Side-chain edits in a nanobody against a bacterial nuclease domain

An arginine on a helix of the target meets three side chains of the starting nanobody at once: a tyrosine, a leucine and a glutamate. The target is a bacterial PD-(D/E)XK nuclease domain-containing protein, possibly a single domain of it. All structures and binding outcomes here are computed rather than measured.

Target sequence: MPEMIQGGTQANYTGTVLEKFVASRLDERGYTYVPSVRFFAARALKQPIYTRRCEIGKNIYNLKQICDFVVYHPEKWPDNLIIECKWQQSGGSVDEKFPYLVLNINMKYETPTIILLDGAGFRRGAGAWLRQQAGNGNLKQVLDMSQFTTWVNKGNL

Starting nanobody: ELQLVESGGGLVQAGGSLTVSCAASGSISSLAYMGWSRQAPGKERELVAEIFGGGLILYADTVKGRFTISRDNAKNTLYLQMNSLKPEDTAMYYCAAAKDNFDEATLKLYWGQGTQVTVSG

Modelled complex:
Amino acid sequence: MPEMIQGGTQANYTGTVLEKFVASRLDERGYTYVPSVRFFAARALKQPIYTRRCEIGKNIYNLKQICDFVVYHPEKWPDNLIIECKWQQSGGSVDEKFPYLVLNINMKYETPTIILLDGAGFRRGAGAWLRQQAGNGNLKQVLDMSQFTTWVNKGNL
Amino acid sequence: ELQLVESGGGLVQAGGSLTVSCAASGSISSLAYMGWSRQAPGKERELVAEIFGGGLILYADTVKGRFTISRDNAKNTLYLQMNSLKPEDTAMYYCAAAKDNFDEATLKLYWGQGTQVTVSG
């Protein structure tokens, strides 16, 4: 694996590492990866499936909205679950977009959504604020990696 | 870049059987998705059969019970066994696959060039 490089040049690579972590947890729980172009039709299988980088509709600006994960389980998540993965190291700006993210999820996702946060670079106030937004709309929870693992182990996937 | 090459098409009488194959240029054991689609003249391409990870399989209603999709990971080949063929099955048959694209933003299927199946009555 390439070494981590601080700042924006590593954002996509480190986000890919976080996405691989989530995918591994889904695989371990018996979910099957499906290409996003086939995901919604493949729910006809009535089996646990997931996809990545999936177009789910329009954002608040009426532009194409792509999310990190869409998850289907015929019993646990029959209306799907969205998982958004956010990562920031020192010098990043992802936390500046948290108010947009919350507004967009609650107004446009129409799907239960969790945010998975990773990295040491989030401003303390931004993370705390984001966690306070969970529970009243489509945004159900904001979890760090350890909390996500516990949440999965409790049978939520 | 992943390449898919279909073969095994041909002329078959109604009621007969035919197997088409799709050879991949690399390992298929790591592919997230493989499938067969077909296109008859003047019609849109339609899905025939799909195989996902874990061996989950989906068939179009029009072929269910007559066609069988399978793959051989050692030969890097996808198969479609077609039984009880009807003139309506006449089409160009295309193989498709998808990789795990963690490192790409685009959603992409790779397609072969197709193999013609013609069913005469």

Numbering is sequential along each chain and follows no antibody scheme. That arginine is target Arg38, which lies against binder Tyr33 and Leu47 and forms a salt bridge with Glu50. In the binder's CDR2 loop, Phe52, Leu56 and Leu58 gather around target Leu45. In CDR3, Asp100 pairs with target Arg52, while Phe102 rests on another target helix. Each mutant is made from the best design so far and compared with it.

The first mutant is Y33E+E50W. Binder Tyr33, in CDR1, lies against target Pro35 and Arg38, and Glu50, in CDR2, balances that arginine's charge. The pair ranks far worse and is dropped. No reliable binding pose emerges. Losing both an aromatic surface and a salt bridge at one arginine is a plausible cause, but the two effects cannot be separated.

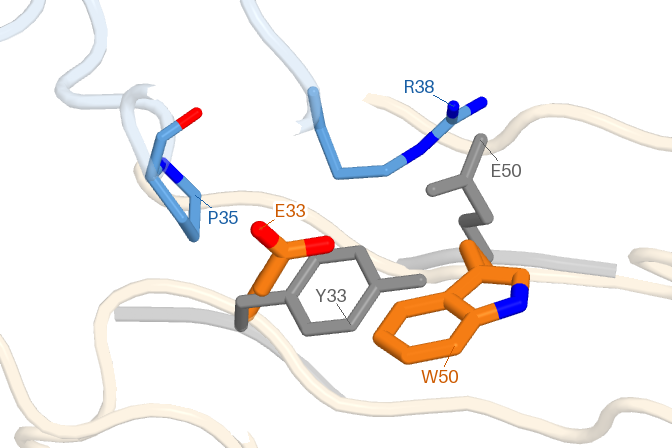
Y33E+E50W overlaid on the earlier pose, with old side chains in gray, new ones in orange, and target Pro35 and Arg38 in blue. Dashes in these pictures mark polar contacts in a single prediction; the description keeps to bonds found in a majority of the models.

N101Y replaces a CDR3 asparagine that only grazes target Arg52. It is predicted to impair binding severely, and the nanobody's placement becomes uncertain. A residue with little contact may still shape its loop, or sit where a large ring has no room.

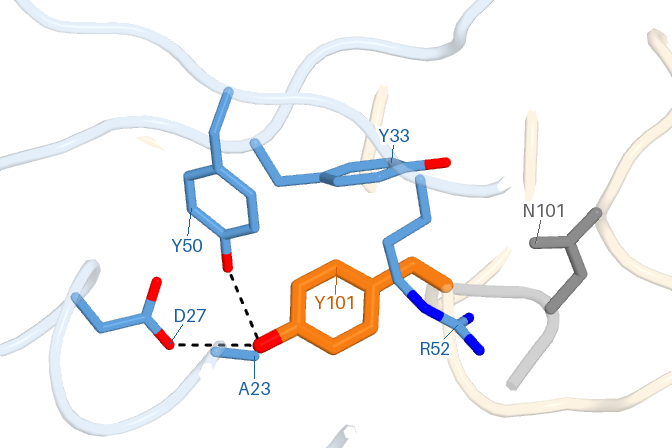
N101Y with target Ala23, Asp27, Tyr33, Tyr50 and Arg52.

G53R puts arginine in place of a CDR2 glycine that brushes target Thr32 and Tyr33. The edit is computed to be favorable and is carried forward. The new side chain makes only faint contact with target Thr32, so direct contacts do not explain the gain.

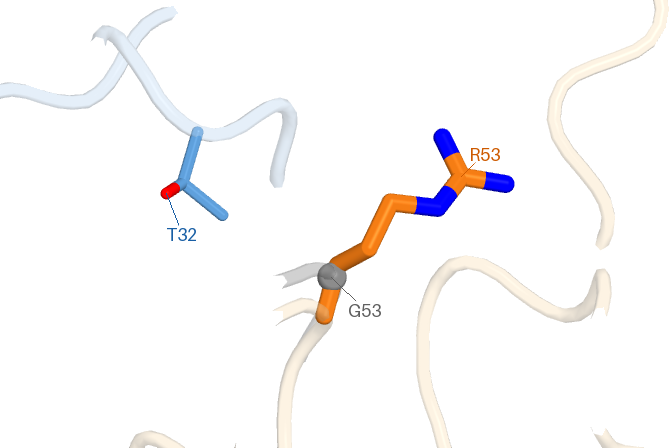
G53R beside target Thr32.

G54R makes the same exchange at the next CDR2 glycine, which has no stable contact with the target. This mutant is a far poorer predicted binder and is set aside. Binder Arg54 hydrogen-bonds to the backbone of target Asp27 and Tyr31 and leans on Asp27 and Gly30, but the nanobody sits in a different pose. The local bonds may fail to make up for that rearrangement.

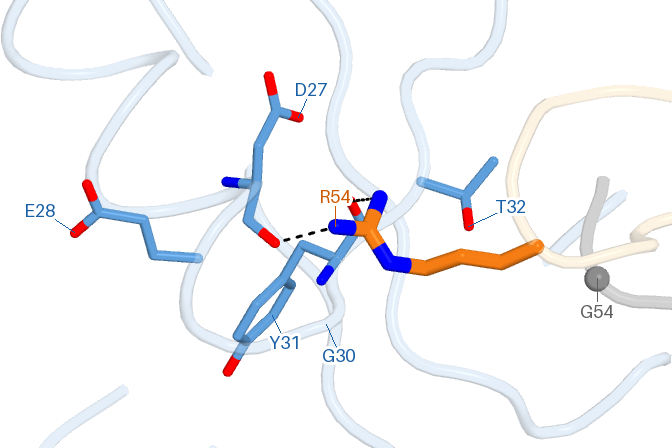
G54R with target Asp27, Glu28, Gly30, Tyr31 and Thr32.

Y33F+L107F removes the hydroxyl from the binder tyrosine that covers target Pro35 and Arg38, and enlarges a CDR3 leucine that now just reaches target Arg52. The combination ranks far worse, leaving the G53R mutant as the best design so far. There is no dependable pose to inspect. The missing hydroxyl, the added bulk or both could be responsible.

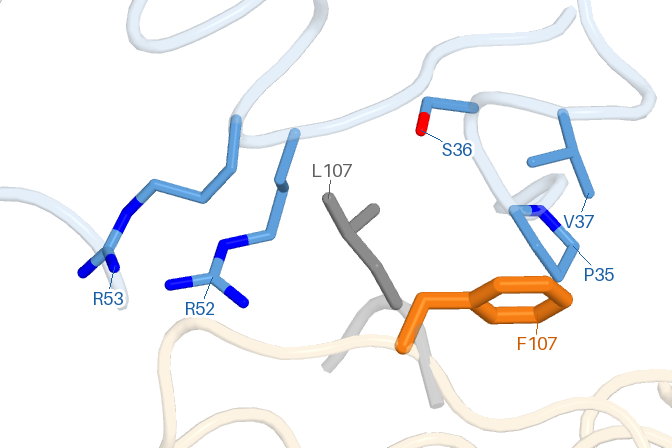
L107F with target Pro35, Ser36, Val37, Arg52 and Arg53.

D100L changes the CDR3 aspartate that rests against target Tyr33 and forms a salt bridge with target Arg52. The substitution is computed to be strongly unfavorable, and the complex cannot be modelled with confidence. Leucine has a similar branched shape but no polar tip, so it probably leaves the arginine's charged group without a partner.

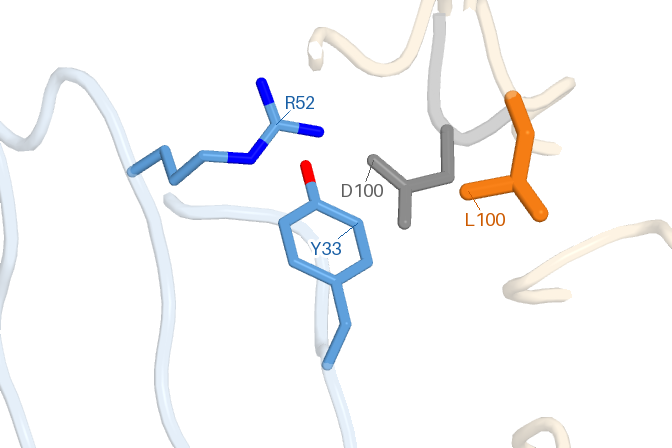
D100L overlaid on the earlier pose, with target Tyr33 and Arg52.

D100P places proline at the same position, facing target Tyr33 and Arg52. It too ranks far worse and yields no trustworthy pose. Proline's side chain cannot hydrogen-bond to the arginine, and its ring may also force an unsuitable bend on CDR3.

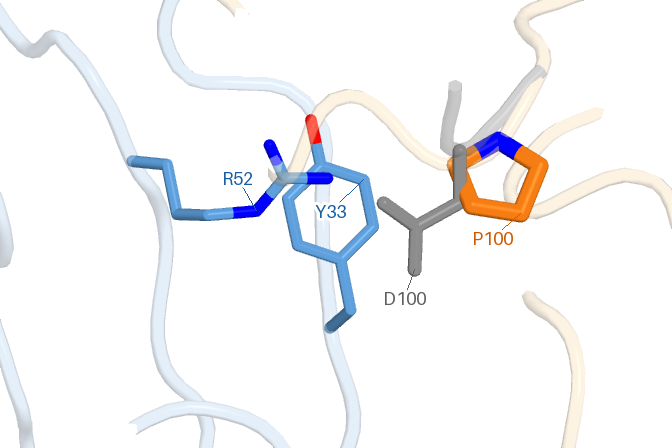
D100P on the earlier pose, beside target Tyr33 and Arg52.

L58I alters a CDR2 leucine nestled against target Ala42, Ala44 and Leu45. The result is a much poorer predicted binder, with no well-defined placement. Isoleucine is similarly hydrophobic but branches closer to the backbone, which suggests that shape matters against this helix.

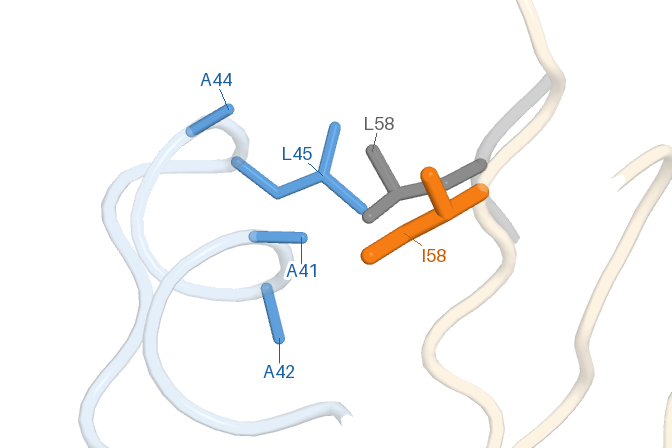
L58I with target Ala41, Ala42, Ala44 and Leu45.

G54R+T106S combines arginine at the CDR2 glycine that lacks stable contacts with serine at a CDR3 threonine that skims target Arg53. Together they are predicted to improve binding, and both join G53R in the best design so far. Binder Arg54 again hydrogen-bonds to the backbone of target Asp27 and Tyr31 and touches Gly30, and now also bonds to Thr32. Binder Ser106 makes no lasting contact. Since G54R without T106S ranks far worse, the serine matters in this pairing, perhaps through an indirect effect on the pose. Its effect alone is untested.

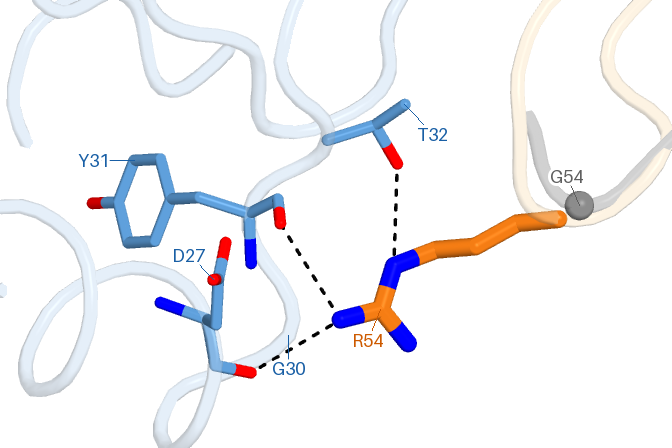
G54R with target Asp27, Gly30, Tyr31 and Thr32.

D100Y exchanges the aspartate next to target Tyr33 and Arg52 for tyrosine. The mutant ranks about the same, so Asp100 stays. The tyrosine still lies against target Tyr33 and offers Arg52 a hydrogen bond in place of the salt bridge, suggesting that a neutral polar partner can serve. The pose also shifts. Binder Arg53 and Arg54 gain salt bridges to target Asp27, and binder Leu58 reaches target Arg38. Meanwhile binder Ala32 leaves target Tyr33, and binder Tyr33 leaves target Pro35 and Arg38. These gains and losses may roughly cancel.

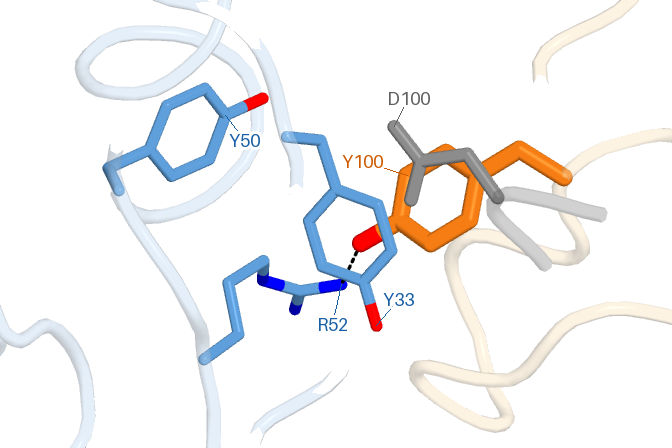
D100Y with target Tyr33, Tyr50 and Arg52.

Y33Q+L56F edits the CDR1 tyrosine over target Pro35 and Arg38, along with a CDR2 leucine touching target Thr32, Leu45 and Gln47. This pair is computed to be highly unfavorable and gives no credible pose. Glutamine lacks the tyrosine's broad face, and phenylalanine may crowd the leucine's space, but neither edit can be singled out.

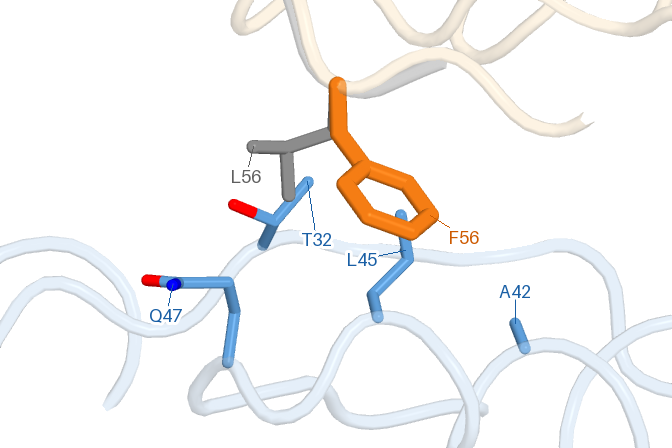
L56F overlaid on the earlier pose, with target Thr32, Ala42, Leu45 and Gln47.

N101Y+A105Y brings two tyrosines into CDR3, where Asn101 lightly touches target Arg52 and Ala105 lightly touches target Arg53. The mutant ranks far worse, and its placement is unresolved. N101Y already fares badly alone in the starting design, so it may be enough to account for this, and little can be concluded about A105Y.

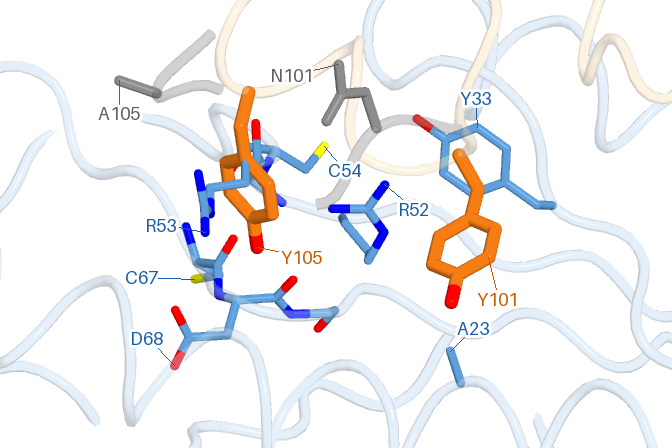
N101Y+A105Y on the earlier pose, with target residues including Ala23, Tyr33, Arg52 and Arg53.

Y33E, now alone, puts glutamate where the binder's ring meets target Pro35 and Arg38. It is predicted to impair binding, though less drastically than the double edits involving this position, and is not kept. Glu33 still touches target Pro35 but loses Arg38, despite their opposite charges. Binder Phe52 trades target Leu45 for Arg38, binder Leu58 loses target Ala44, and binder Phe102 gains a backbone hydrogen bond to target Arg53. The tyrosine's flat surface seems to suit this spot better than an extra negative charge.

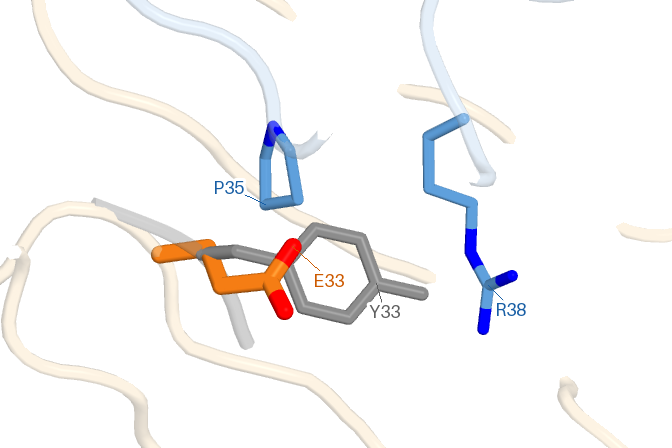
Y33E with target Pro35 and Arg38.

A98K+K99P changes two CDR3 neighbors: Ala98 sits against target Pro35, and Lys99 grazes target Tyr33. The outcome is a far poorer predicted binder, whose contacts cannot be read reliably. Lysine may be too long for the alanine's space, or proline may distort the loop just before binder Asp100.

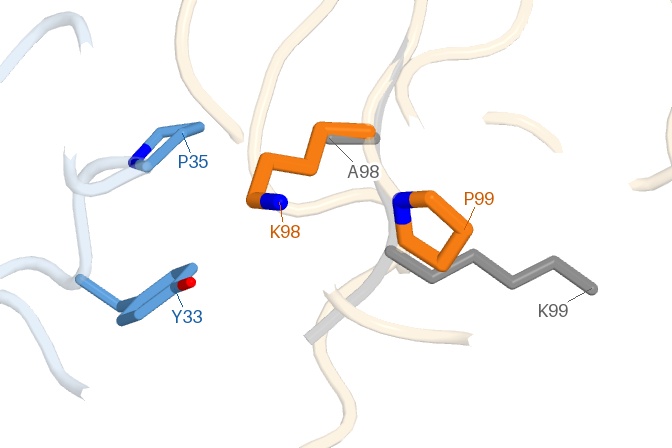
A98K+K99P overlaid on the earlier pose, with target Tyr33 and Pro35.

L58D+E104Y replaces the CDR2 leucine beside target Ala42, Ala44 and Leu45, and a CDR3 glutamate linked to target Arg53 by a backbone hydrogen bond. The edits are computed to be very unfavorable, with no convincing pose. Burying aspartate against a nonpolar patch would be costly, in keeping with the sensitivity seen for L58I, although E104Y may contribute too.

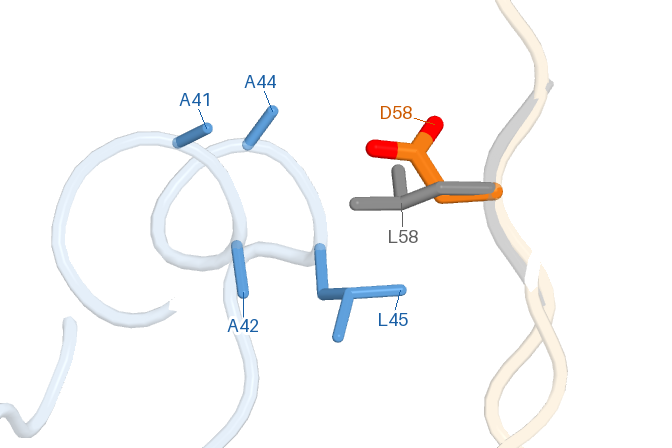
L58D on the earlier pose, with target Ala41, Ala42, Ala44 and Leu45.

A105G removes the methyl group of the CDR3 alanine that brushes target Arg53. This mutant ranks better and becomes the best design so far. Gly105 remains in only marginal contact with that arginine, and binder Leu58 loses target Ala44, so the contacts offer no clear explanation. Glycine's backbone freedom may let the loop settle more comfortably.

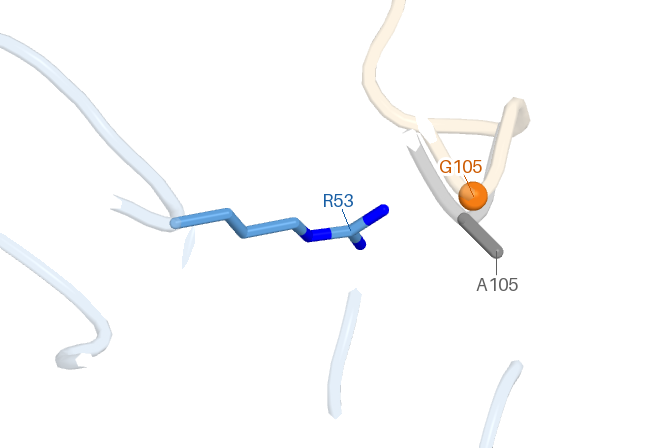
A105G beside target Arg53.

D100V substitutes valine for the aspartate that touches target Tyr33 and pairs with target Arg52. It is predicted to impair binding greatly and is discarded. No reliable pose is found. Valine, leucine and proline all lack a side-chain group that can bond to the arginine, whereas aspartate and tyrosine have one, which points to a need for polar contact here.

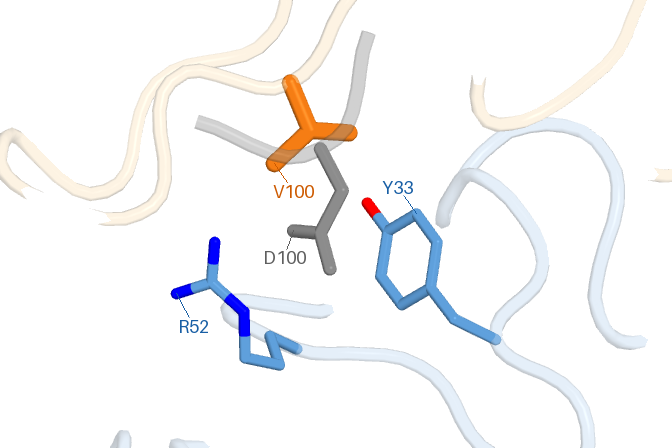
D100V overlaid on the earlier pose, with target Tyr33 and Arg52.

The best design overall carries G53R+G54R+A105G+T106S. It ranks far better than the starting nanobody, and its interface is predicted with confidence.

Final sequence: ELQLVESGGGLVQAGGSLTVSCAASGSISSLAYMGWSRQAPGKERELVAEIFRRGLILYADTVKGRFTISRDNAKNTLYLQMNSLKPEDTAMYYCAAAKDNFDEGSLKLYWGQGTQVTVSG

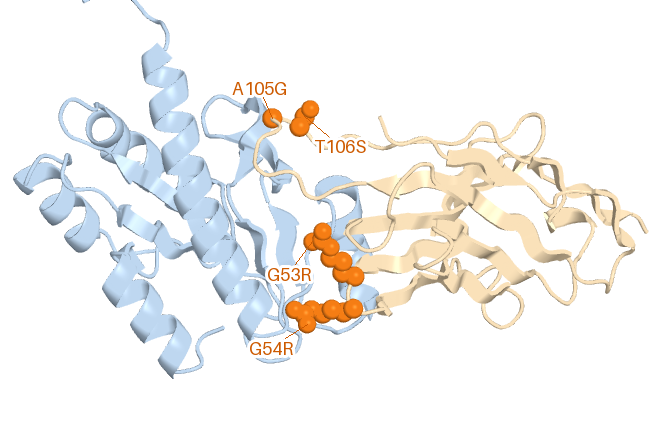
The whole final complex, with the target in pale blue, the binder in pale orange and the side chains that differ from the start as orange spheres.

Against this target, the predictions favor a binder that gives both Arg38 and Arg52 suitable partners. Target Arg38 is served by a tyrosine at binder position 33, which also covers target Pro35, together with binder Leu47 and a salt bridge from Glu50. Target Arg52 appears to need a hydrogen-bond acceptor at binder position 100, where aspartate and tyrosine rank alike. Around target Leu45, the favored surface is hydrophobic, made of binder Phe52, Leu56 and Leu58, with leucine preferred even to isoleucine at 58.

In the modelled CDR3, Phe102 covers target Thr16, Glu19, Lys20 and Ala23, though no mutant tests it, and binder Leu107 lies against target Pro35 and Val37. Backbone hydrogen bonds tie binder positions 101, 102 and 104 to target Arg52 and Arg53. The predicted gains come from binder positions that begin with little contact: arginine at 53, glycine at 105, and arginine at 54 bonding to the target backbone when serine accompanies it at 106.

The predictions argue against nonpolar side chains at binder position 100, glutamate at 33, tyrosine at 101 and G54R without T106S. Larger residues at 50, 56, 98, 104, 105 and 107, proline at 99 and aspartate at 58 also warrant caution, although they rank poorly only in pairs and their individual effects remain unknown.